# Designing a minibinder against an SspB family protein

The target is an SspB family protein from an unclassified Sphingobium, possibly just one domain of it.

Target sequence: MSDDLPDSLIPYDEIVQEALRAVVGRVLGEVQTTGGLPGAHHFYITFKTQALGVDIPRHLIERFPDEMTIVLQNKFWDLKVSDVHFEVSLTFSQVAAHLVIPFSAITAFVDPAVNFALQFQVQGDEAPEPHEAAENDAPQAVAEDGSNVVTVDFGKKK

Starting binder: QNYSEEARAQIRYLYEYLKENGYDDMAELFYEQMMDADEETLRSFAENWDFLRRFFERHFGRR

Predicted starting complex, target first:
């Protein structure tokens, strides 16, 4: 009985994830255009280091063979955003590194100044355990059909 | 206003959390990046601690 409904021939799950990855591109594009982060915004970006199209120094892949989290704050340069990736330079252990990160490789994007976070699933088989959105103080945008649910909290005063 | 002291304690918490969950190298990288943060970033980190803590624990906890 639980399996009476047919699977959708429209891949809404994939379409929603592509749209949400475009949000990241849009946000970073604004930072590039403005030439810096507005106000107290700073971003935590997690990505799969060995995903197709990632280009980072080999020693970083050796240190972080699965995922790496970077913090975009005051000290980055050469931010370039395209439709499919962003590039940025950061210093790690006093050594400059230039990173090319496709949006498809991103697993998380967090802007805590406005309680905004996106989490993406890149695997198509054994998914992690389902997660629940935290919603005590925040309004919540919920995708229909059980797509990746993101918590959006614009303008909430802390 | 001691956002820097509060933020440093919170950063240490996430550092230990990452190490306990097997992310030693990421813990070191996270710590390095946050120790280089300016006061506005540390203030935002401290002001949004519950949100950040829950997100990190969900993303880096055992899944």
């Amino acid at each position: 009985m639980s399996d009476d409904l047919p699977d959708s021939l429209i891949p809404y799950d994939e379409i929603v994830q592509e749209a949400l990855r475009a949000v990241v591109g849009r946000v970073l594009g604004e930072v590039q255009t403005t030439g810096g982060l507005p106000g107290a915004h700073h971003f935590y970006i997690t990505f799969k280091t060995q995903a197709l199209g990632v280009d980072i120094p080999r020693h970083l892949i050796e240190r972080f063979p699965d995922e790496m989290t970077i913090v975009l704050q005051n000290k980055f340069w050469d931010l370039k955003v395209s439709d499919v990736h962003f590039e940025v330079s950061l210093t790690f252990s006093q050594v400059a590194a230039h990173l090319v990160i496709p949006f498809s490789a991103i697993t998380a994007f967090v802007d805590p100044a406005v309680n905004f976070a996106l989490q993406f699933q890149v695997q198509g088989d054994e998914a992690p355990e389902p997660h629940e959105a935290a919603e005590n103080d925040a309004p919540q945008a919920v995708a229909e059909d059980g797509s990746n649910v993101v918590t959006v909290d614009f303008g909430k005063k802390k | 206003q001691n956002y820097s002291e509060e933020a440093r304690a919170q950063i240490r918490y996430l550092y230990e959390y990452l190490k306990e969950n097997g992310y030693d190298d990421m813990a070191e990288l996270f710590y390095e990046q946050m120790m280089d943060a300016d006061e506005e970033t540390l203030r935002s980190f401290a002001e949004n601690w519950d949100f950040l803590r829950r997100f990190f624990e969900r993303h880096f906890g055992r899944r």

Every structure and binding outcome here is computed, and nothing has been measured.

## Binder helices 2 and 3

Trial 1 makes one change, M26Q, in the binder's helix 2, where the methionine rests against the target's E67 and M68. The predicted verdict: stabilizing for binding. The glutamine lies against the target's F64 and T69 and hydrogen-bonds to the T69 backbone, while binder Q33 gives up its own bond there. An amide probably suits this exposed backbone better than methionine does. This design becomes the current lead.

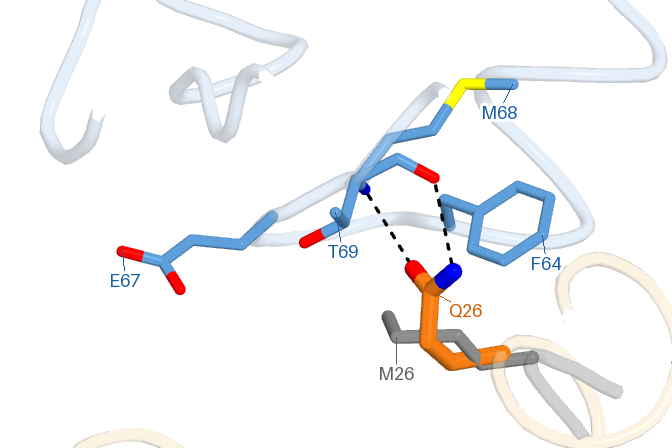
M26Q beside the target's F64, E67, M68 and T69, with the old side chain gray, the new one orange and target residues blue. These views use one predicted model apiece and draw its polar contacts as dashes; a bond that most other predictions lack is treated as absent in the text.

Trial 2 is D25G+Q26M+L52F+H59K. Binder D25 forms a salt bridge with the target's R63, and Q26 holds its new backbone bond. In helix 3, L52 touches the target's Y44 and P112, and H59 hydrogen-bonds to its E67. With these changes, predicted binding comes out far weaker than for the current lead. K59 gains a salt bridge to E67, but the bonds from 25 and 26 disappear. Undoing trial 1 likely hurts, and glycine may loosen the helix.

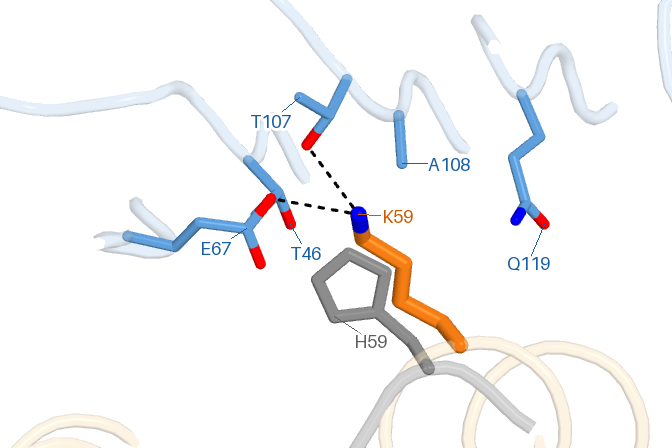
H59K near the target's T46, E67 and T107.

Trial 3 is F51T. This helix 3 ring spreads over the target's P112, N115, F116, A117 and V149. Should we adopt it, the target is predicted to be held more weakly. Threonine keeps only a hydrogen bond to N115, apparently a poor trade for broad nonpolar contact. F51 stays.

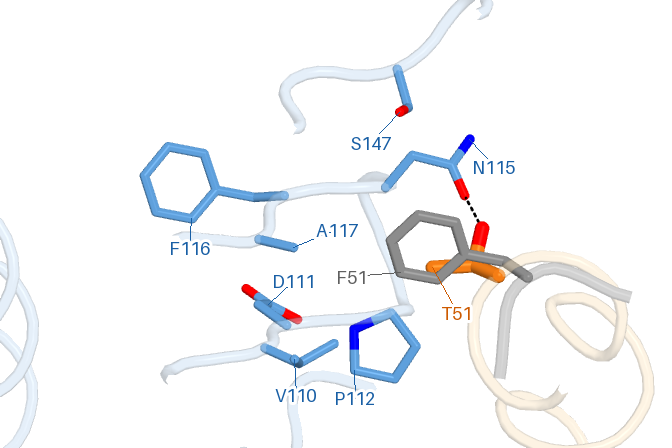
F51T near the target's P112, N115, F116 and A117.

Trial 4 is D25Q+L29I+E32F+F55L. Besides the D25 bridge, it involves L29, on the target's F64, M68 and F92; E32, bonded to the target's S93; and F55, on its A108 and V110. The predicted verdict: strongly destabilizing. The bridge becomes a hydrogen bond, F32 cannot bond to S93, I29 leaves M68, and L55 keeps only V110. Any of these losses could matter.

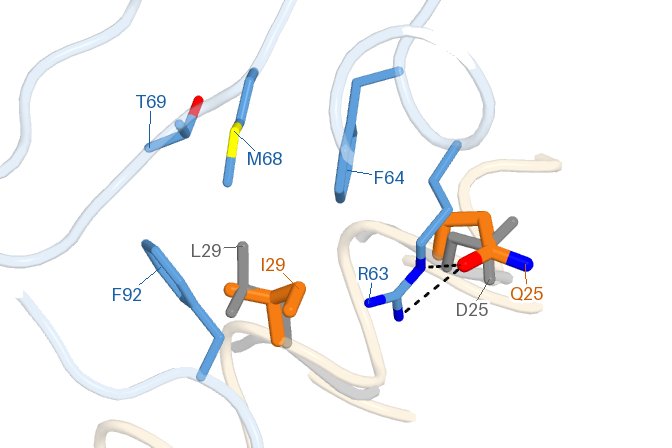
L29I and D25Q near the target's R63, F64, M68 and F92.

## The edges of the interface

Trial 5 is E28R+T41L. Binder E28 only grazes the target's R63, and T41 sits against its H42. With this pair, modelled binding comes out much weaker than for the current lead. L41 adds contact with the target's Q73, while binder E32 loses its bond to the S93 backbone. An arginine near R63 may be repelled, but the contacts hardly explain so large a drop.

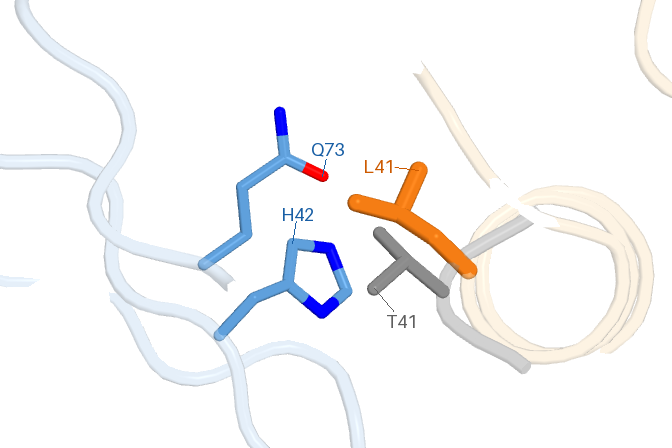
T41L beside the target's H42 and Q73.

Trial 6 is D36F+E40K+N48E+F51M. Binder D36 pairs with the target's K75, E40 touches its A40, N48 bonds to its P112 backbone, and F51 covers the patch from trial 3. Should these go in, we expect a weaker hold on the target. The salt bridge and backbone bond vanish, and M51 reaches the target's V110 but leaves F116, A117 and V149. Losing the ring is a plausible cause, though not isolated here.

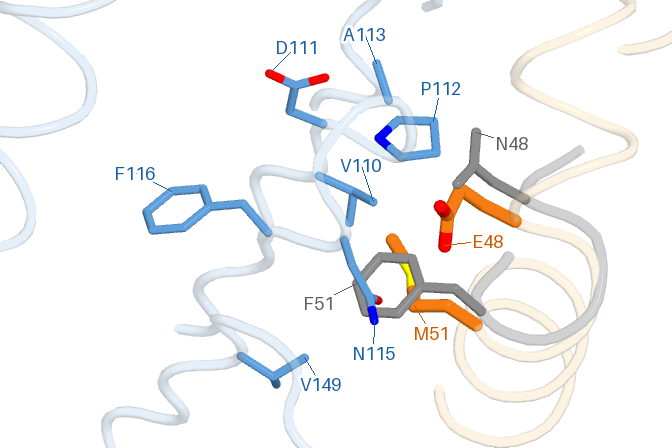
F51M and N48E near the target's V110, P112, A113 and N115.

Trial 7 is R62Y, in the binder's tail, where the arginine has no lasting contact with the target. The predicted verdict: neutral for binding. Tyrosine finds no partner either, which presumably explains the indifference. The current lead stands.

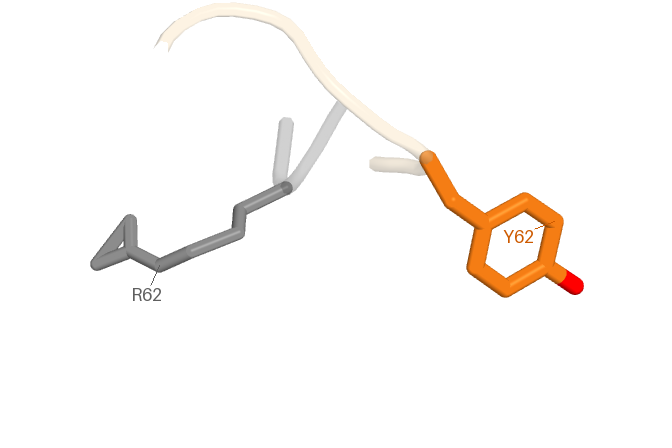
R62Y, with the old binder laid onto the new pose and no target residue near enough to draw.

Trial 8 is F30L+E40L+T41Q+H59E. Binder F30 leans on the target's Y44, E40 on its A40 and T41 on its H42, while H59 bonds to its E67. With this set, computed binding comes out far below the current lead's. L30 scarcely reaches Y44, and Q41 moves to the target's Q73 and N74. E59 now puts one negative charge beside another, E67, a likely contributor.

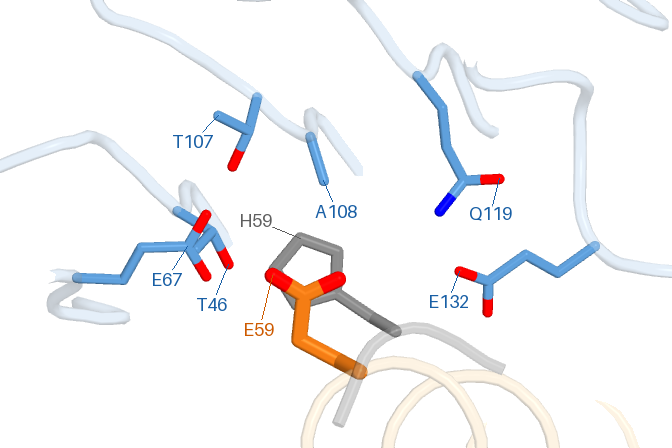
H59E near the target's T46, E67 and T107.

Trial 9 is L29M+D38N+E40R+L52M. Binder L29 sits on the target's F64, M68 and F92, loop residue D38 brushes Q73 and N74, E40 touches A40, and L52 meets Y44 and P112. Should we take all four, the predicted hold is much weaker. Those contacts survive, and M29 adds the target's I70, though binder S44 loses a bond to the A40 backbone. The contacts leave the size of this loss unexplained.

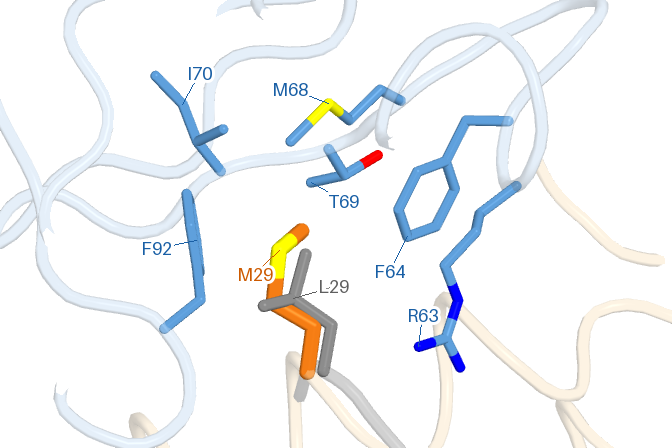
L29M among the target's F64, M68, I70 and F92.

## The target's V71 and Y44

Trial 10 is Q33S+E40D+F56Y+R62K. Binder Q33 hydrogen-bonds to the target's V71 backbone, E40 touches its A40, F56 lies on its Y44, and R62 is free. The predicted verdict: strongly destabilizing. Y56 stays on Y44, but binder F30 leaves it, D40 nearly loses A40, and S33 drops the V71 bond. Serine may simply be too short for that job.

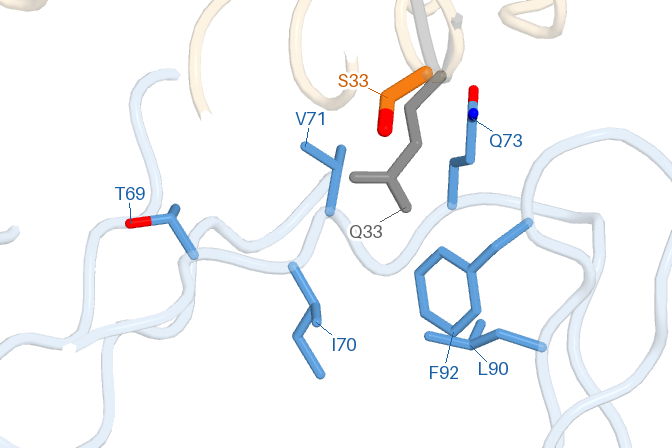
Q33S near the target's I70, V71 and Q73.

Trial 11 is Q26V+F30T+Q33E+F56K. The two binder glutamines bond to the target's backbone at T69 and V71, and both rings rest on its Y44. With these changes, predicted binding comes out far weaker than for the current lead. The variant has no reliable placement, so we cannot read its contacts. Removing two amides and two rings together may leave too little to anchor it.

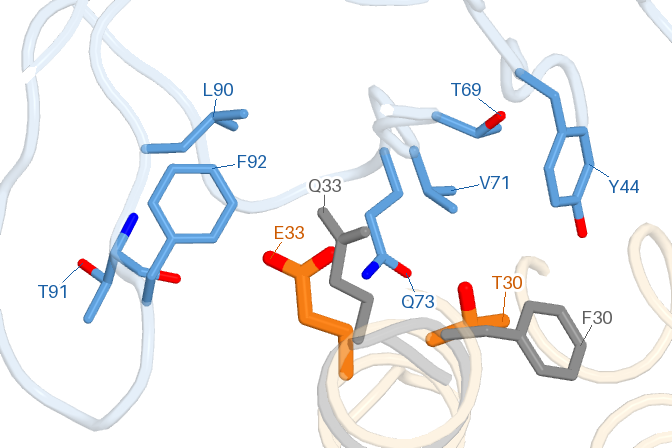
Q33E and F30T near the target's Y44, T69 and V71, with the variant laid onto the earlier design's pose.

Trial 12 is F30N+A37G. Binder F30 touches the target's Y44, and A37, in the loop, skims its Q73. Should the pair be adopted, the target is expected to be held far more weakly. N30 bonds to the target's T69 backbone, and binder M34 takes up contact with Y44. Perhaps losing the ring and loosening the loop unsettle the binder itself; the contacts alone cannot tell us.

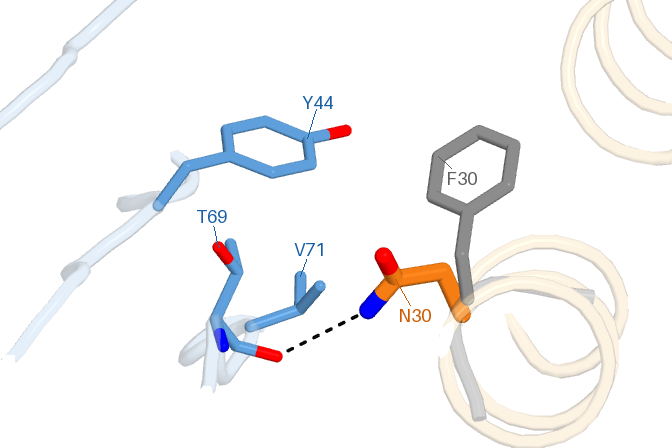
F30N near the target's Y44, T69 and V71.

Trial 13 is T41V+F51A. Binder T41 meets the target's H42, and F51 covers the patch around its P112 and F116. The predicted verdict: destabilizing. Valine preserves the H42 contact, while alanine retains only a faint touch on the target's N115. As in trial 3, the uncovered patch is the likely cost.

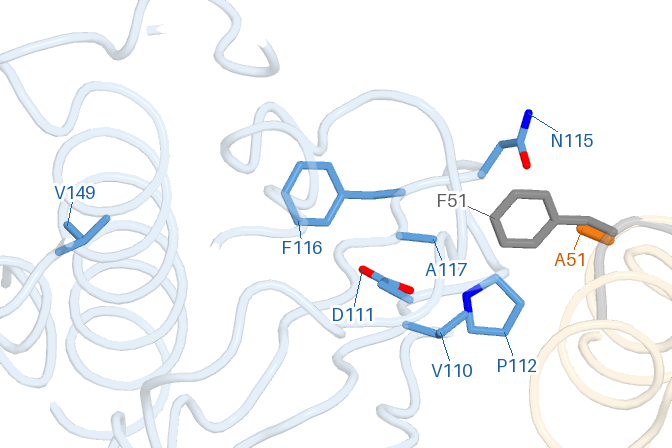
F51A near the target's P112, N115 and F116.

Trial 14 is D36A+L52N. Binder D36 makes the salt bridge to the target's K75, and L52 lies against its Y44 and P112. With this pair, modelled binding comes out stronger than for the current lead. N52 keeps both contacts and adds a hydrogen bond to Y44, and binder F55 moves onto Y44 as F30 leaves. A36 trades the bridge for a backbone bond to K75. The amide may suit tyrosine's polar hydroxyl, and alanine favors helices, but we cannot divide the credit. Both changes carry forward.

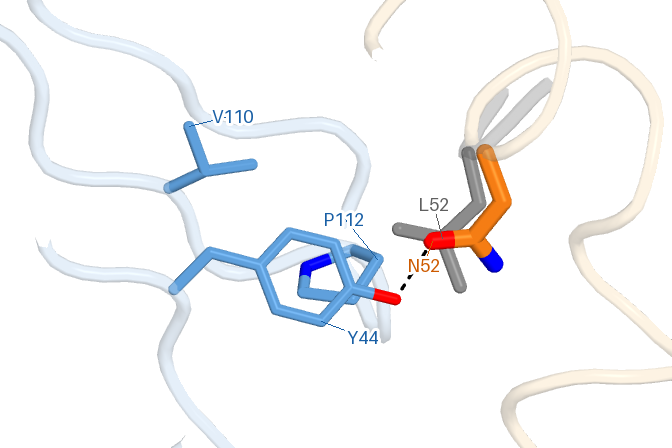
L52N beside the target's Y44, V110 and P112.

## The target's R63 to T69 stretch

Trial 15 is D25N+R58K. Binder D25 pairs with the target's R63, and R58 just reaches its E144. Should we make these changes, the predicted hold is about equally tight. K58 has no stable partner, while N25 still touches the target's R63 and F64 and bonds to the R63 backbone. That may compensate for the missing bridge. The current lead stays.

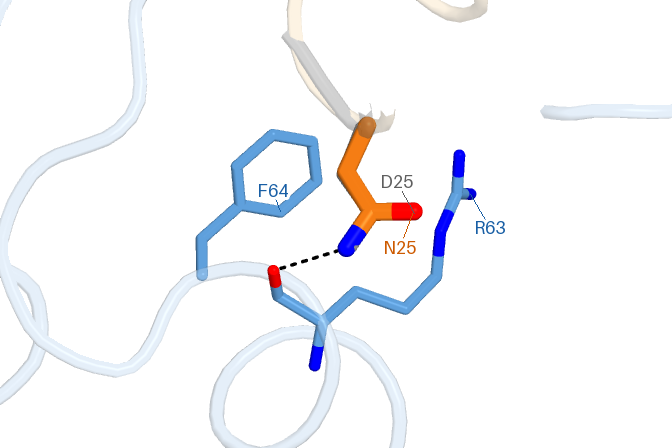
D25N beside the target's R63 and F64.

Trial 16 is L29I+N48K+H59R+F60Y. Binder L29 sits on the target's F64, M68 and F92, N48 bonds to its P112 backbone, H59 bonds to its E67, and F60 barely reaches its T69. The predicted verdict: stabilizing. I29 keeps all three neighbors, and K48 touches only the target's A113. R59 forms a salt bridge with E67 and a hydrogen bond to the target's T107, and Y60 bonds to T69. These added polar links plausibly outweigh the lost ones, though no change is tested alone. All four join the current lead.

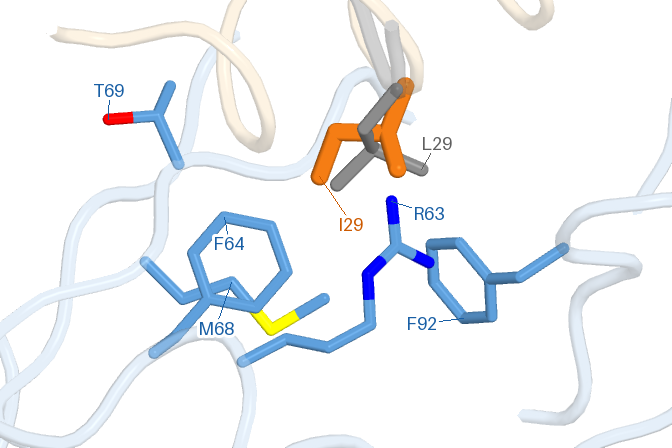
L29I among the target's F64, M68 and F92.

Trial 17 is Q26N+E40L+F51Y+Y60W. Binder Q26 and Y60 both bond to the target's T69, E40 touches its G39 and A40, and F51 now covers V110, P112, N115 and V142. With this set, computed binding comes out far weaker than for the current lead. W60 loses its hydrogen bond, but the other three keep their partners. That bond, or a hydroxyl on the mostly nonpolar patch at 51, may matter, though the contacts explain little.

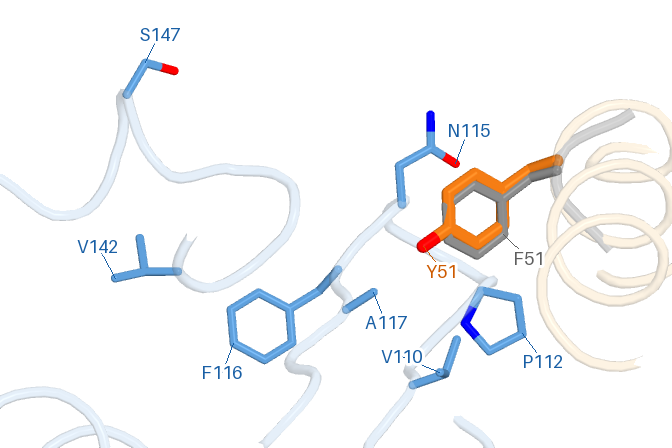
F51Y near the target's V110, P112, N115 and V142.

## What this target wants

The best design is the one from trial 16, carrying M26Q+L29I+D36A+N48K+L52N+H59R+F60Y. It is predicted to bind far better than the start, with a confidently modelled interface.

Final binder: QNYSEEARAQIRYLYEYLKENGYDDQAEIFYEQMMAADEETLRSFAEKWDFNRRFFERRYGRR

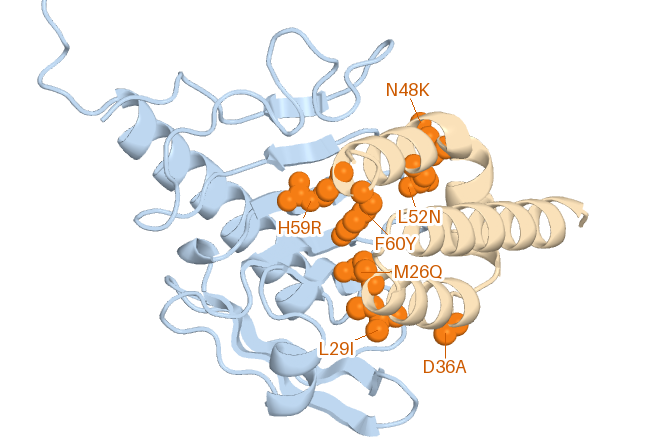
The final complex, with the target pale blue, the binder pale orange and side chains that differ from the start as orange spheres.

Along binder helix 2, the predictions favor glutamines at 26 and 33 that reach the target's backbone at T69 and V71. They favor leucine or isoleucine at 29, against the target's F64, M68 and F92, with polar partners at 25 and 32 for its R63 and S93. The salt bridge from binder position 36 appears dispensable.

Along helix 3, they favor phenylalanine at 51, on the patch around the target's P112. Around its Y44, they favor a hydrogen-bonding asparagine at 52 with rings at 55 and 56. Arginine at 59 suits the target's E67, and tyrosine at 60 its T69. Only the preferences at 26 and 51 rest on single changes; the others are inferred from combinations.

The predictions argue against shrinking F51 and, less directly, against replacing F30, shortening Q33, putting glycine at 25 or 37, or placing like charges beside the target's E67 or R63. A new contact is not enough by itself, since several variants gain one and are still predicted to bind more weakly.